The target was pleckstrin homology-like domain family A member 2 from Xenopus tropicalis, with the sequence: MSVCGGAPPPAILKEGDLEKRSDSFLQLWKKRRCVLTADGLHLYSDARKRGKAKVLRFDSLAKLECVEWKGERVYFTLVTLGGQEIDFRCRERSRWNAEITLALVGFQNRRAVRELRERKEHQARDNGERLRSWGP

The starting binder was a 67-residue miniprotein: PDMEVEIYEEDGKYILVVRLIDGSELVFVYKSLDPIRRTILGIEIPYLDEDGNRRSVPVDTSRVRRR

Predicted starting complex, target first:
Amino acid sequence: MSVCGGAPPPAILKEGDLEKRSDSFLQLWKKRRCVLTADGLHLYSDARKRGKAKVLRFDSLAKLECVEWKGERVYFTLVTLGGQEIDFRCRERSRWNAEITLALVGFQNRRAVRELRERKEHQARDNGERLRSWGP
Amino acid sequence: PDMEVEIYEEDGKYILVVRLIDGSELVFVYKSLDPIRRTILGIEIPYLDEDGNRRSVPVDTSRVRRR
């Protein structure tokens, strides 16, 4: 079964290389080709983006912390809702931390807009039901 | 409701709090103001209000509140 594109692919906000700390015993820094979209960070093992990306979806992230600059490098950590910590580093001029931060804020903002609209619709239904029946 | 951005100093750390339009908060923790200044200083954070209109909020590193 081939994959069909039902929804348009999300626009690429940023593409380039990030170093990710390996999960192995040595915890070495390994370069990964990364693609940032409005919905998450896609990590490929190969600069040609062959194979499947590991996707760190914004709806699965709790926060981005602990930005620290050491020389020309910026270190930061994405923390999942399950508590997994994923460590990255990059050159300061690459602006990966800033772009990921802004994308995460944008994602949560779109969610907040949707939730407010849903609350207003629910409240309108409840108010109509109360007017038709005596009650709270 | 507007998106609000505040910076707090607590226990030698700087906490960037983004209050979303639904009242929820995103919290980012930095060891210094430099990453905030270099990454988002002079940048307004764009957002959509509840009607879908584009708005923005400035990040003001000159106003750091202690808590």
């Amino acid at each position: 079964m081939s994959v069909c594109g039902g929804a348009p692919p999300p626009a690429i906000l940023k593409e380039g290389d990030l170093e990710k700390r390996s999960d192995s015993f040595l915890q070495l820094w390994k370069k990964r080709r990364c693609v940032l979209t409005a919905d998450g960070l896609h990590l490929y093992s190969d600069a040609r983006k062959r194979g499947k990306a590991k996707v760190l979806r914004f709806d699965s992230l709790a926060k981005l912390e602990c930005v620290e600059w050491k020389g020309e490098r910026v270190y930061f950590t994405l923390v999942t809702l399950g508590g997994q910590e994923i460590d990255f580093r990059c050159r300061e001029r690459s602006r990966w931390n800033a772009e990921i931060t802004l994308a995460l804020v944008g994602f949560q903002n779109r969610r907040a807009v949707r939730e407010l609209r849903e609350r207003k619709e629910h409240q309108a239904r409840d108010n109509g039901e109360r007017l038709r029946s005596w009650g709270p | 409701p507007d998106m609000e951005v505040e910076i707090y100093e607590e226990d030698g750390k700087y906490i960037l709090v983004v209050r979303l339009i639904d009242g929820s908060e995103l919290v980012f923790v930095y060891k210094s103001l430099d990453p905030i200044r270099r990454t988002i200083l002079g940048i307004e954070i764009p957002y959509l209000d509840e009607d879908g209109n584009r708005r923005s909020v400035p990040v003001d590193t000159s106003r750091v509140r202690r808590r």

The site combined a strand of the target, running from A62 to W69, with a helical surface extending from E92 to K120. The binder's L26 and F28, on its third strand, lay against the middle of that surface around V105, while its loop residue I21 covered the target's A112, V113 and L116. On the binder's first helix, P35 and R38 rested on the target's W69. All structures and effects described here came from a structure prediction model, so they may not match real binding.

With L48I installed in its fourth strand, the binder was predicted to be superior to the starting design. Leucine and isoleucine made the same backbone hydrogen bond to the target's N109. Elsewhere, the binder's V29 came to rest on the target's E65, and its R38 stopped packing against the target's E92. These small shifts offered no clear explanation for the gain. L48I was carried forward.

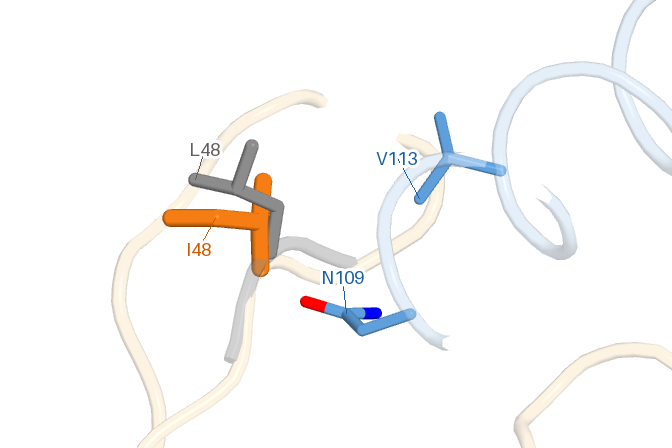
The L48I mutation beside the target's N109 and V113, with the old side chain in gray, the new one in orange and target residues in blue. Only one of the repeated predictions is pictured each time, with dashes for its possible hydrogen bonds; only those that persist from model to model count as bonds in the text.

Predicted binding after the paired loop mutations I21V and E50W was weaker than for the best design so far. The smaller valine still touched the target's A112, V113 and L116. Tryptophan kept the glutamate's contact with the target's L116 and its backbone hydrogen bond to R117, and added packing against R117 and K120. Valine may have filled its patch less well, or removing a negative charge near two basic target residues may have been costly, but the effects could not be separated. Neither mutation was kept.

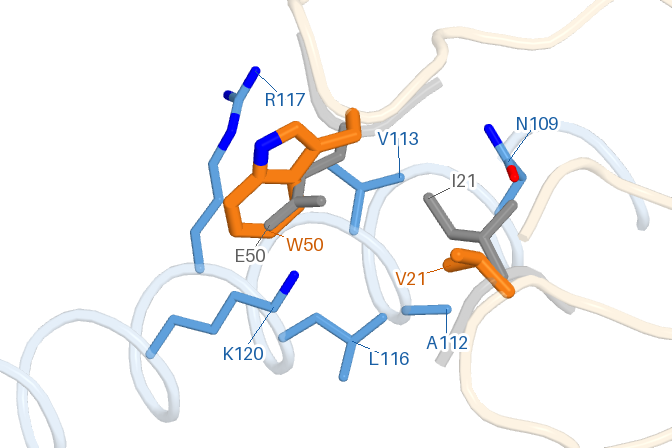
I21V and E50W, shown with the target's N109, A112, V113, L116, R117 and K120.

Our calculations indicated that L20F and V27E together favored complex formation with the target. On the binder's second strand, L20 had reached only the target's Q108, whereas the phenylalanine spread across V105, Q108, N109 and A112. Residues spaced three or four apart share one face of a helix, so a broad ring can cover them together. The binder's S24 also gained a hydrogen bond to the target's Q108. Position 27, on the third strand, only grazed the target's K63 and L64 as either valine or glutamate. The ring was therefore the more visible change, although no design tested it alone. Both mutations joined L48I in the best design so far.

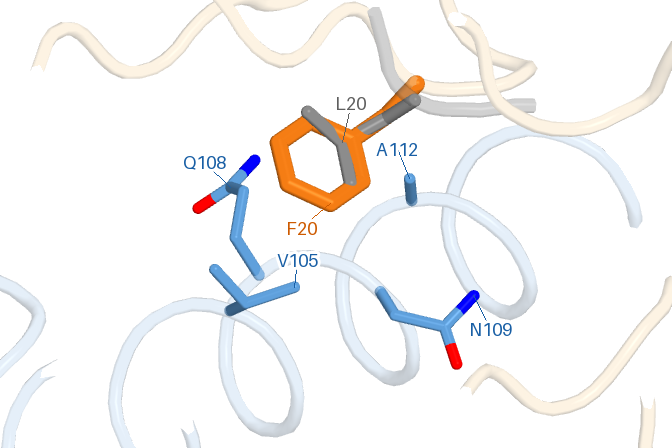
L20F with the target's V105, Q108, N109 and A112.

With the loop mutation L41A in place, the model predicted a binder about equivalent to the best design so far. The leucine had lain against the target's T101 and L102, and alanine made no lasting contact. Meanwhile, the binder's R38, T39 and I45 picked up contacts with the target's E92, N97 and V105, respectively, which may have offset the loss. The leucine was retained.

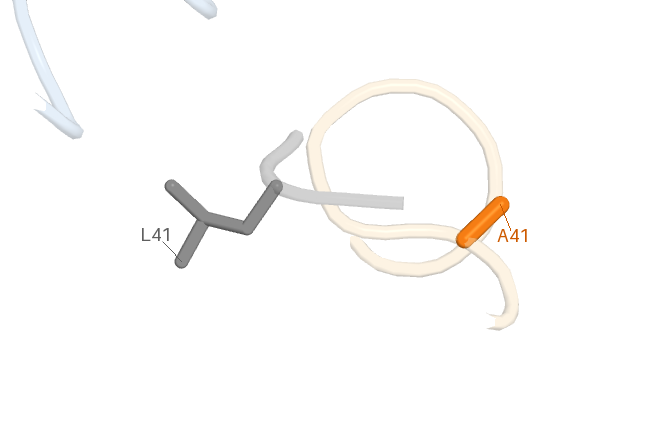
L41A, with the old binder laid onto the new pose and no target residue near enough to draw.

Binding after F28S was computed to be weaker. From the binder's third strand, the phenylalanine had bridged L64 on the target's strand and T101, L104 and V105 on its helix. Serine, small and polar, scarcely reached L64 and gave up the rest, probably leaving a largely nonpolar patch poorly covered. The binder's nearby L26 also lost contact with the target's Q108. The mutation was dropped.

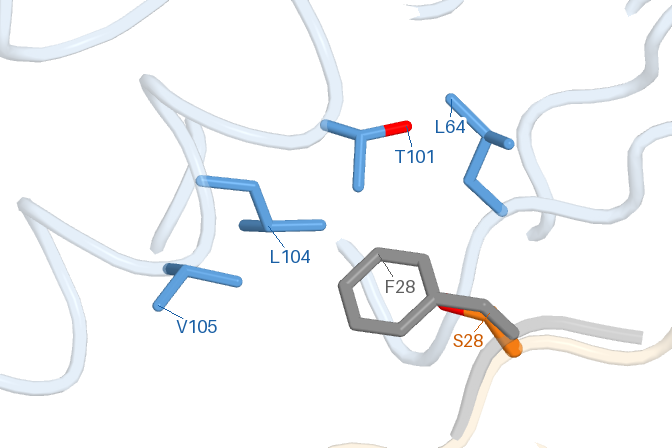
F28S with the target's L64, T101, L104 and V105.

The calculations indicated that Y30F, also on the third strand, disfavored complex formation. The tyrosine had made no consistent contact with the target in the best design so far, while the phenylalanine settled against the target's C66 and W69. However, the binder's V29 lost its backbone hydrogen bond with the target's L64, and its R38 lost the salt bridge to the target's E92. Removing the hydroxyl may thus have bought local packing at the expense of polar interactions elsewhere, which is a reason to inspect the whole interface after any mutation. Tyrosine stayed.

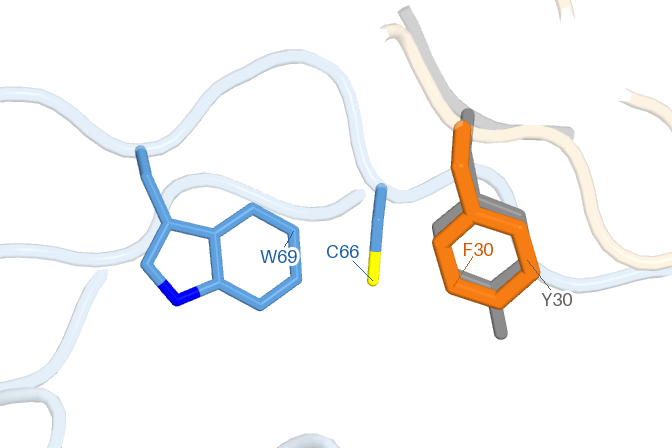
Y30F beside the target's C66 and W69.

With I21K and D49I installed, the binder was expected to be inferior to the best design so far. The binder's I21 had covered the target's A112, V113 and L116, but lysine touched only L116. Its neighbors suffered too, as F20 lost the target's A112, and D22 lost its backbone hydrogen bond to the target's R119. Position 49, on the fourth strand, merely brushed the target's V113 before and after. A charged side chain on a nonpolar patch was a plausible cause, though D49I could have contributed. Both were set aside.

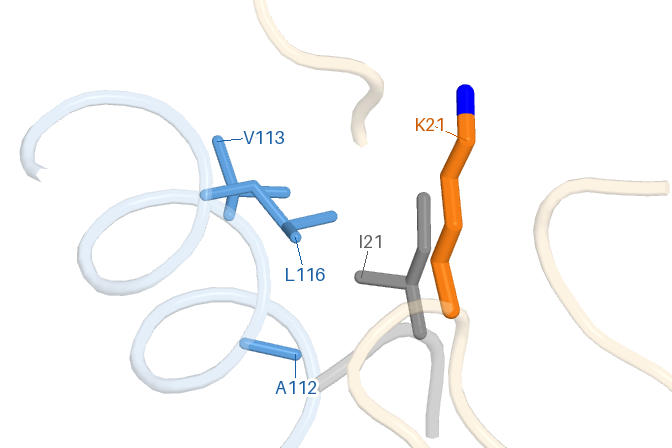
I21K with the target's A112, V113 and L116.

Modelled binding after F28L was about the same as for the best design so far. Leucine kept contact with the target's T101 but not with L64, L104 or V105, while the binder's M3 and Y47 gained contacts with the target's N109. Set beside the serine result, this suggested that position 28 needed a reasonably large hydrophobic side chain, but not necessarily a ring. F28 was retained.

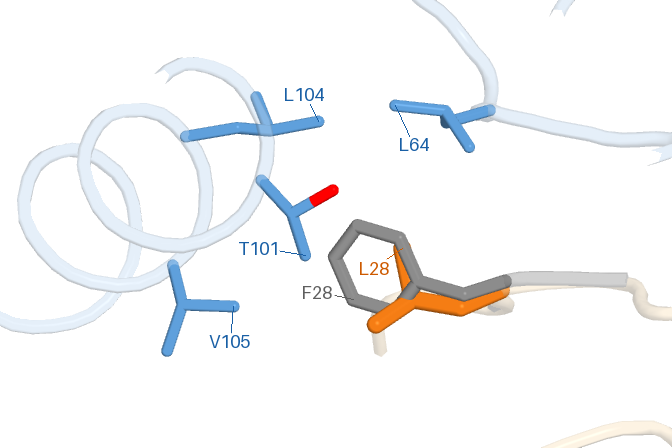
F28L with the target's L64, T101, L104 and V105.

Our calculations indicated that P35N, in the binder's first helix, slightly favored complex formation. Both proline and asparagine leaned on the target's W69. The differences lay farther away: the binder's E27 gained a backbone hydrogen bond with the target's L64, its M3 met the target's V105 and N109, and its I40 left the target's T101. Replacing a rigid proline may have let the binder settle a little differently, though the local contacts did not show how. P35N became part of the best design so far.

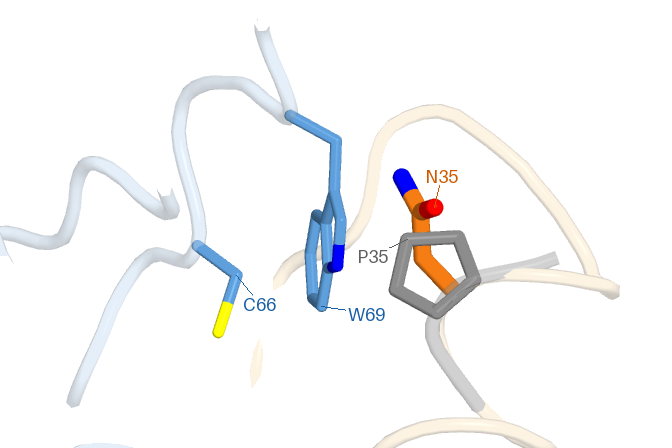
P35N beside the target's C66 and W69.

With I48H installed, the binder was predicted to be roughly equivalent to this updated design. Histidine made the same backbone hydrogen bond to the target's N109 as isoleucine had. A backbone bond can survive very different side chains, which fitted this result but left unexplained why leucine had fared worse. Isoleucine remained.

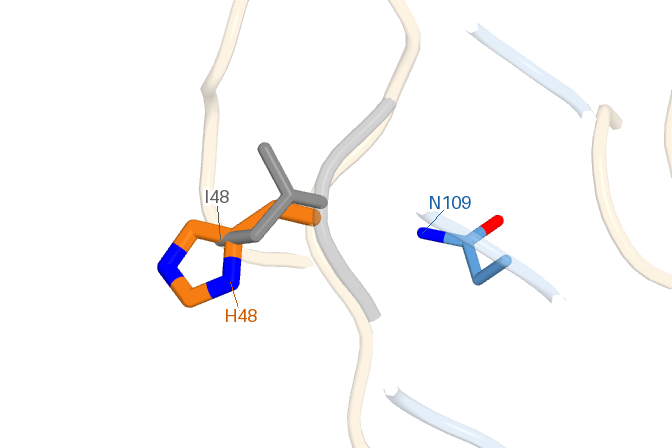
I48H beside the target's N109.

Binding after S24Y, on the third strand, was expected to be essentially unchanged. Serine had formed a hydrogen bond with the target's Q108, and tyrosine packed against that residue instead. Glutamine offers both a polar amide and a short nonpolar stem, so one kind of contact may have substituted for the other. The mutation was not carried forward.

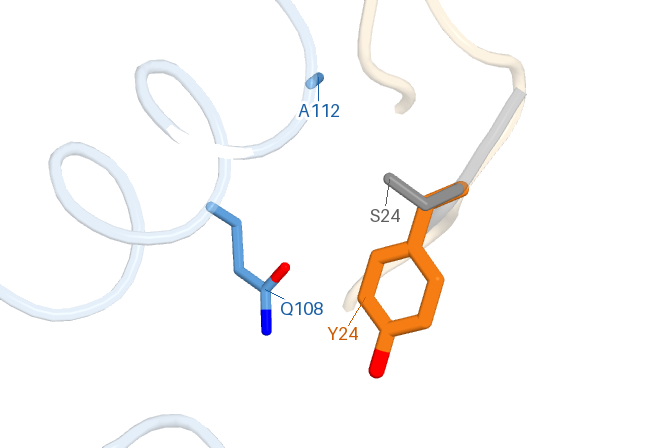
S24Y with the target's Q108 and A112.

The calculations indicated that V29Y was neutral toward complex formation. The binder's V29 had paired its backbone with the target's L64 and C66, as neighboring strands do in a sheet, and rested its side chain on the target's E65. Tyrosine preserved all of this and also reached the target's K63. The backbone pairing probably mattered more here than side chain size, and valine was kept.

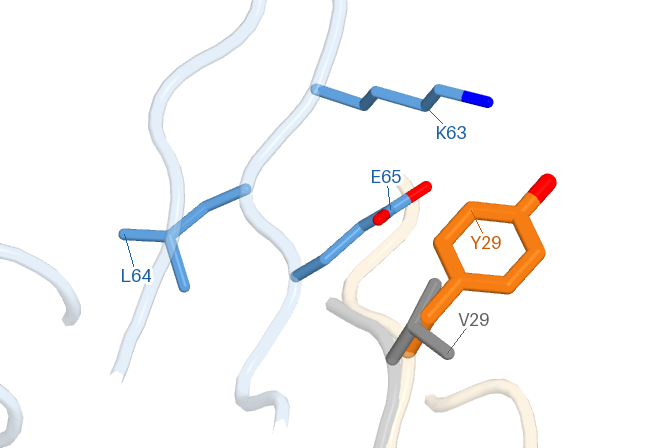
V29Y with the target's K63, L64 and E65.

With the loop mutation D22N, the model predicted a binder on a par with the best design so far. Both residues lay against the target's A112 and E115. Asparagine lost the backbone hydrogen bond to the target's R119 but formed a hydrogen bond with E115. Removing a negative charge beside a glutamate should ease repulsion, yet here the gains and losses appeared to cancel. Aspartate stayed.

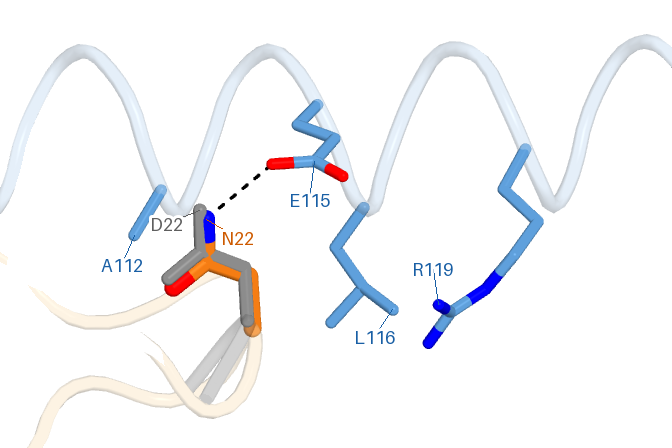
D22N with the target's A112, E115, L116 and R119.

Computed binding after the loop mutation E50V was about the same. Valine gave up the salt bridge to the target's K120, kept the backbone hydrogen bond to R117 and added packing against V113. Exposed salt bridges often contribute little because water competes for both partners. The charge at binder position 50 thus seemed dispensable, making its loss alone a less likely explanation for the earlier result with I21V and E50W. E50V was not adopted.

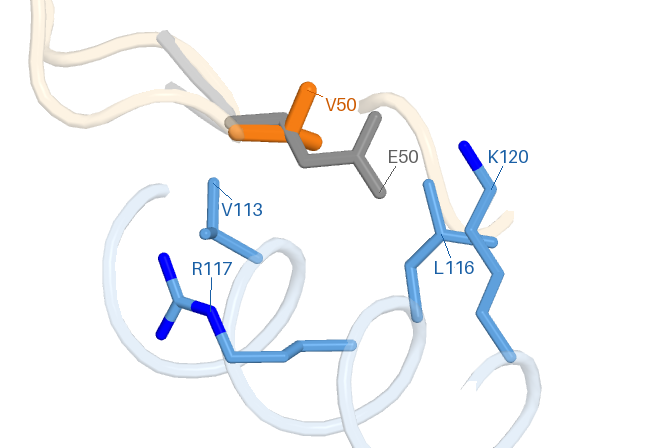
E50V with the target's V113, L116, R117 and K120.

The best design overall carried L20F, V27E, P35N and L48I. It had a confidently modelled interface and was predicted to be a far better binder than the start. Its sequence was: PDMEVEIYEEDGKYILVVRFIDGSELEFVYKSLDNIRRTILGIEIPYIDEDGNRRSVPVDTSRVRRR

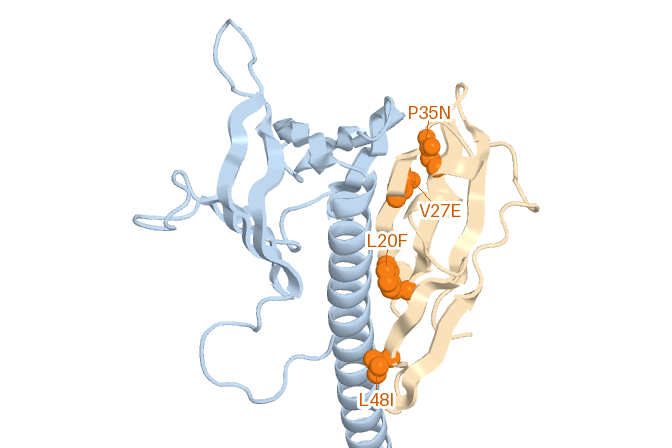
The whole final complex, with the target in pale blue, the binder in pale orange and the side chains that differ from the start as orange spheres.

Taken together, the predictions favored hydrophobic cover along the target's helix. That meant a large nonpolar side chain at binder position 28, either phenylalanine or leucine, near the target's T101. It probably also meant an aromatic ring at binder position 20, spanning the target's V105 to A112, and isoleucine at position 21 against the target's A112, V113 and L116, although both positions were changed only in paired mutations. Backbone hydrogen bonds framed this cover, joining the binder's E27 and V29 to the target's strand, and its positions 48 and 50 to the target's N109 and R117.

Around that core, the predictions preferred tyrosine to phenylalanine at binder position 30, isoleucine or histidine to leucine at 48 and, slightly, asparagine to proline at 35. They tolerated the single mutations tried at binder positions 22, 24, 29, 41 and 50. They argued against a small polar residue at 28, against the pairs that shortened or charged position 21, and against gaining local packing while giving up strand pairing and the salt bridge to the target's E92.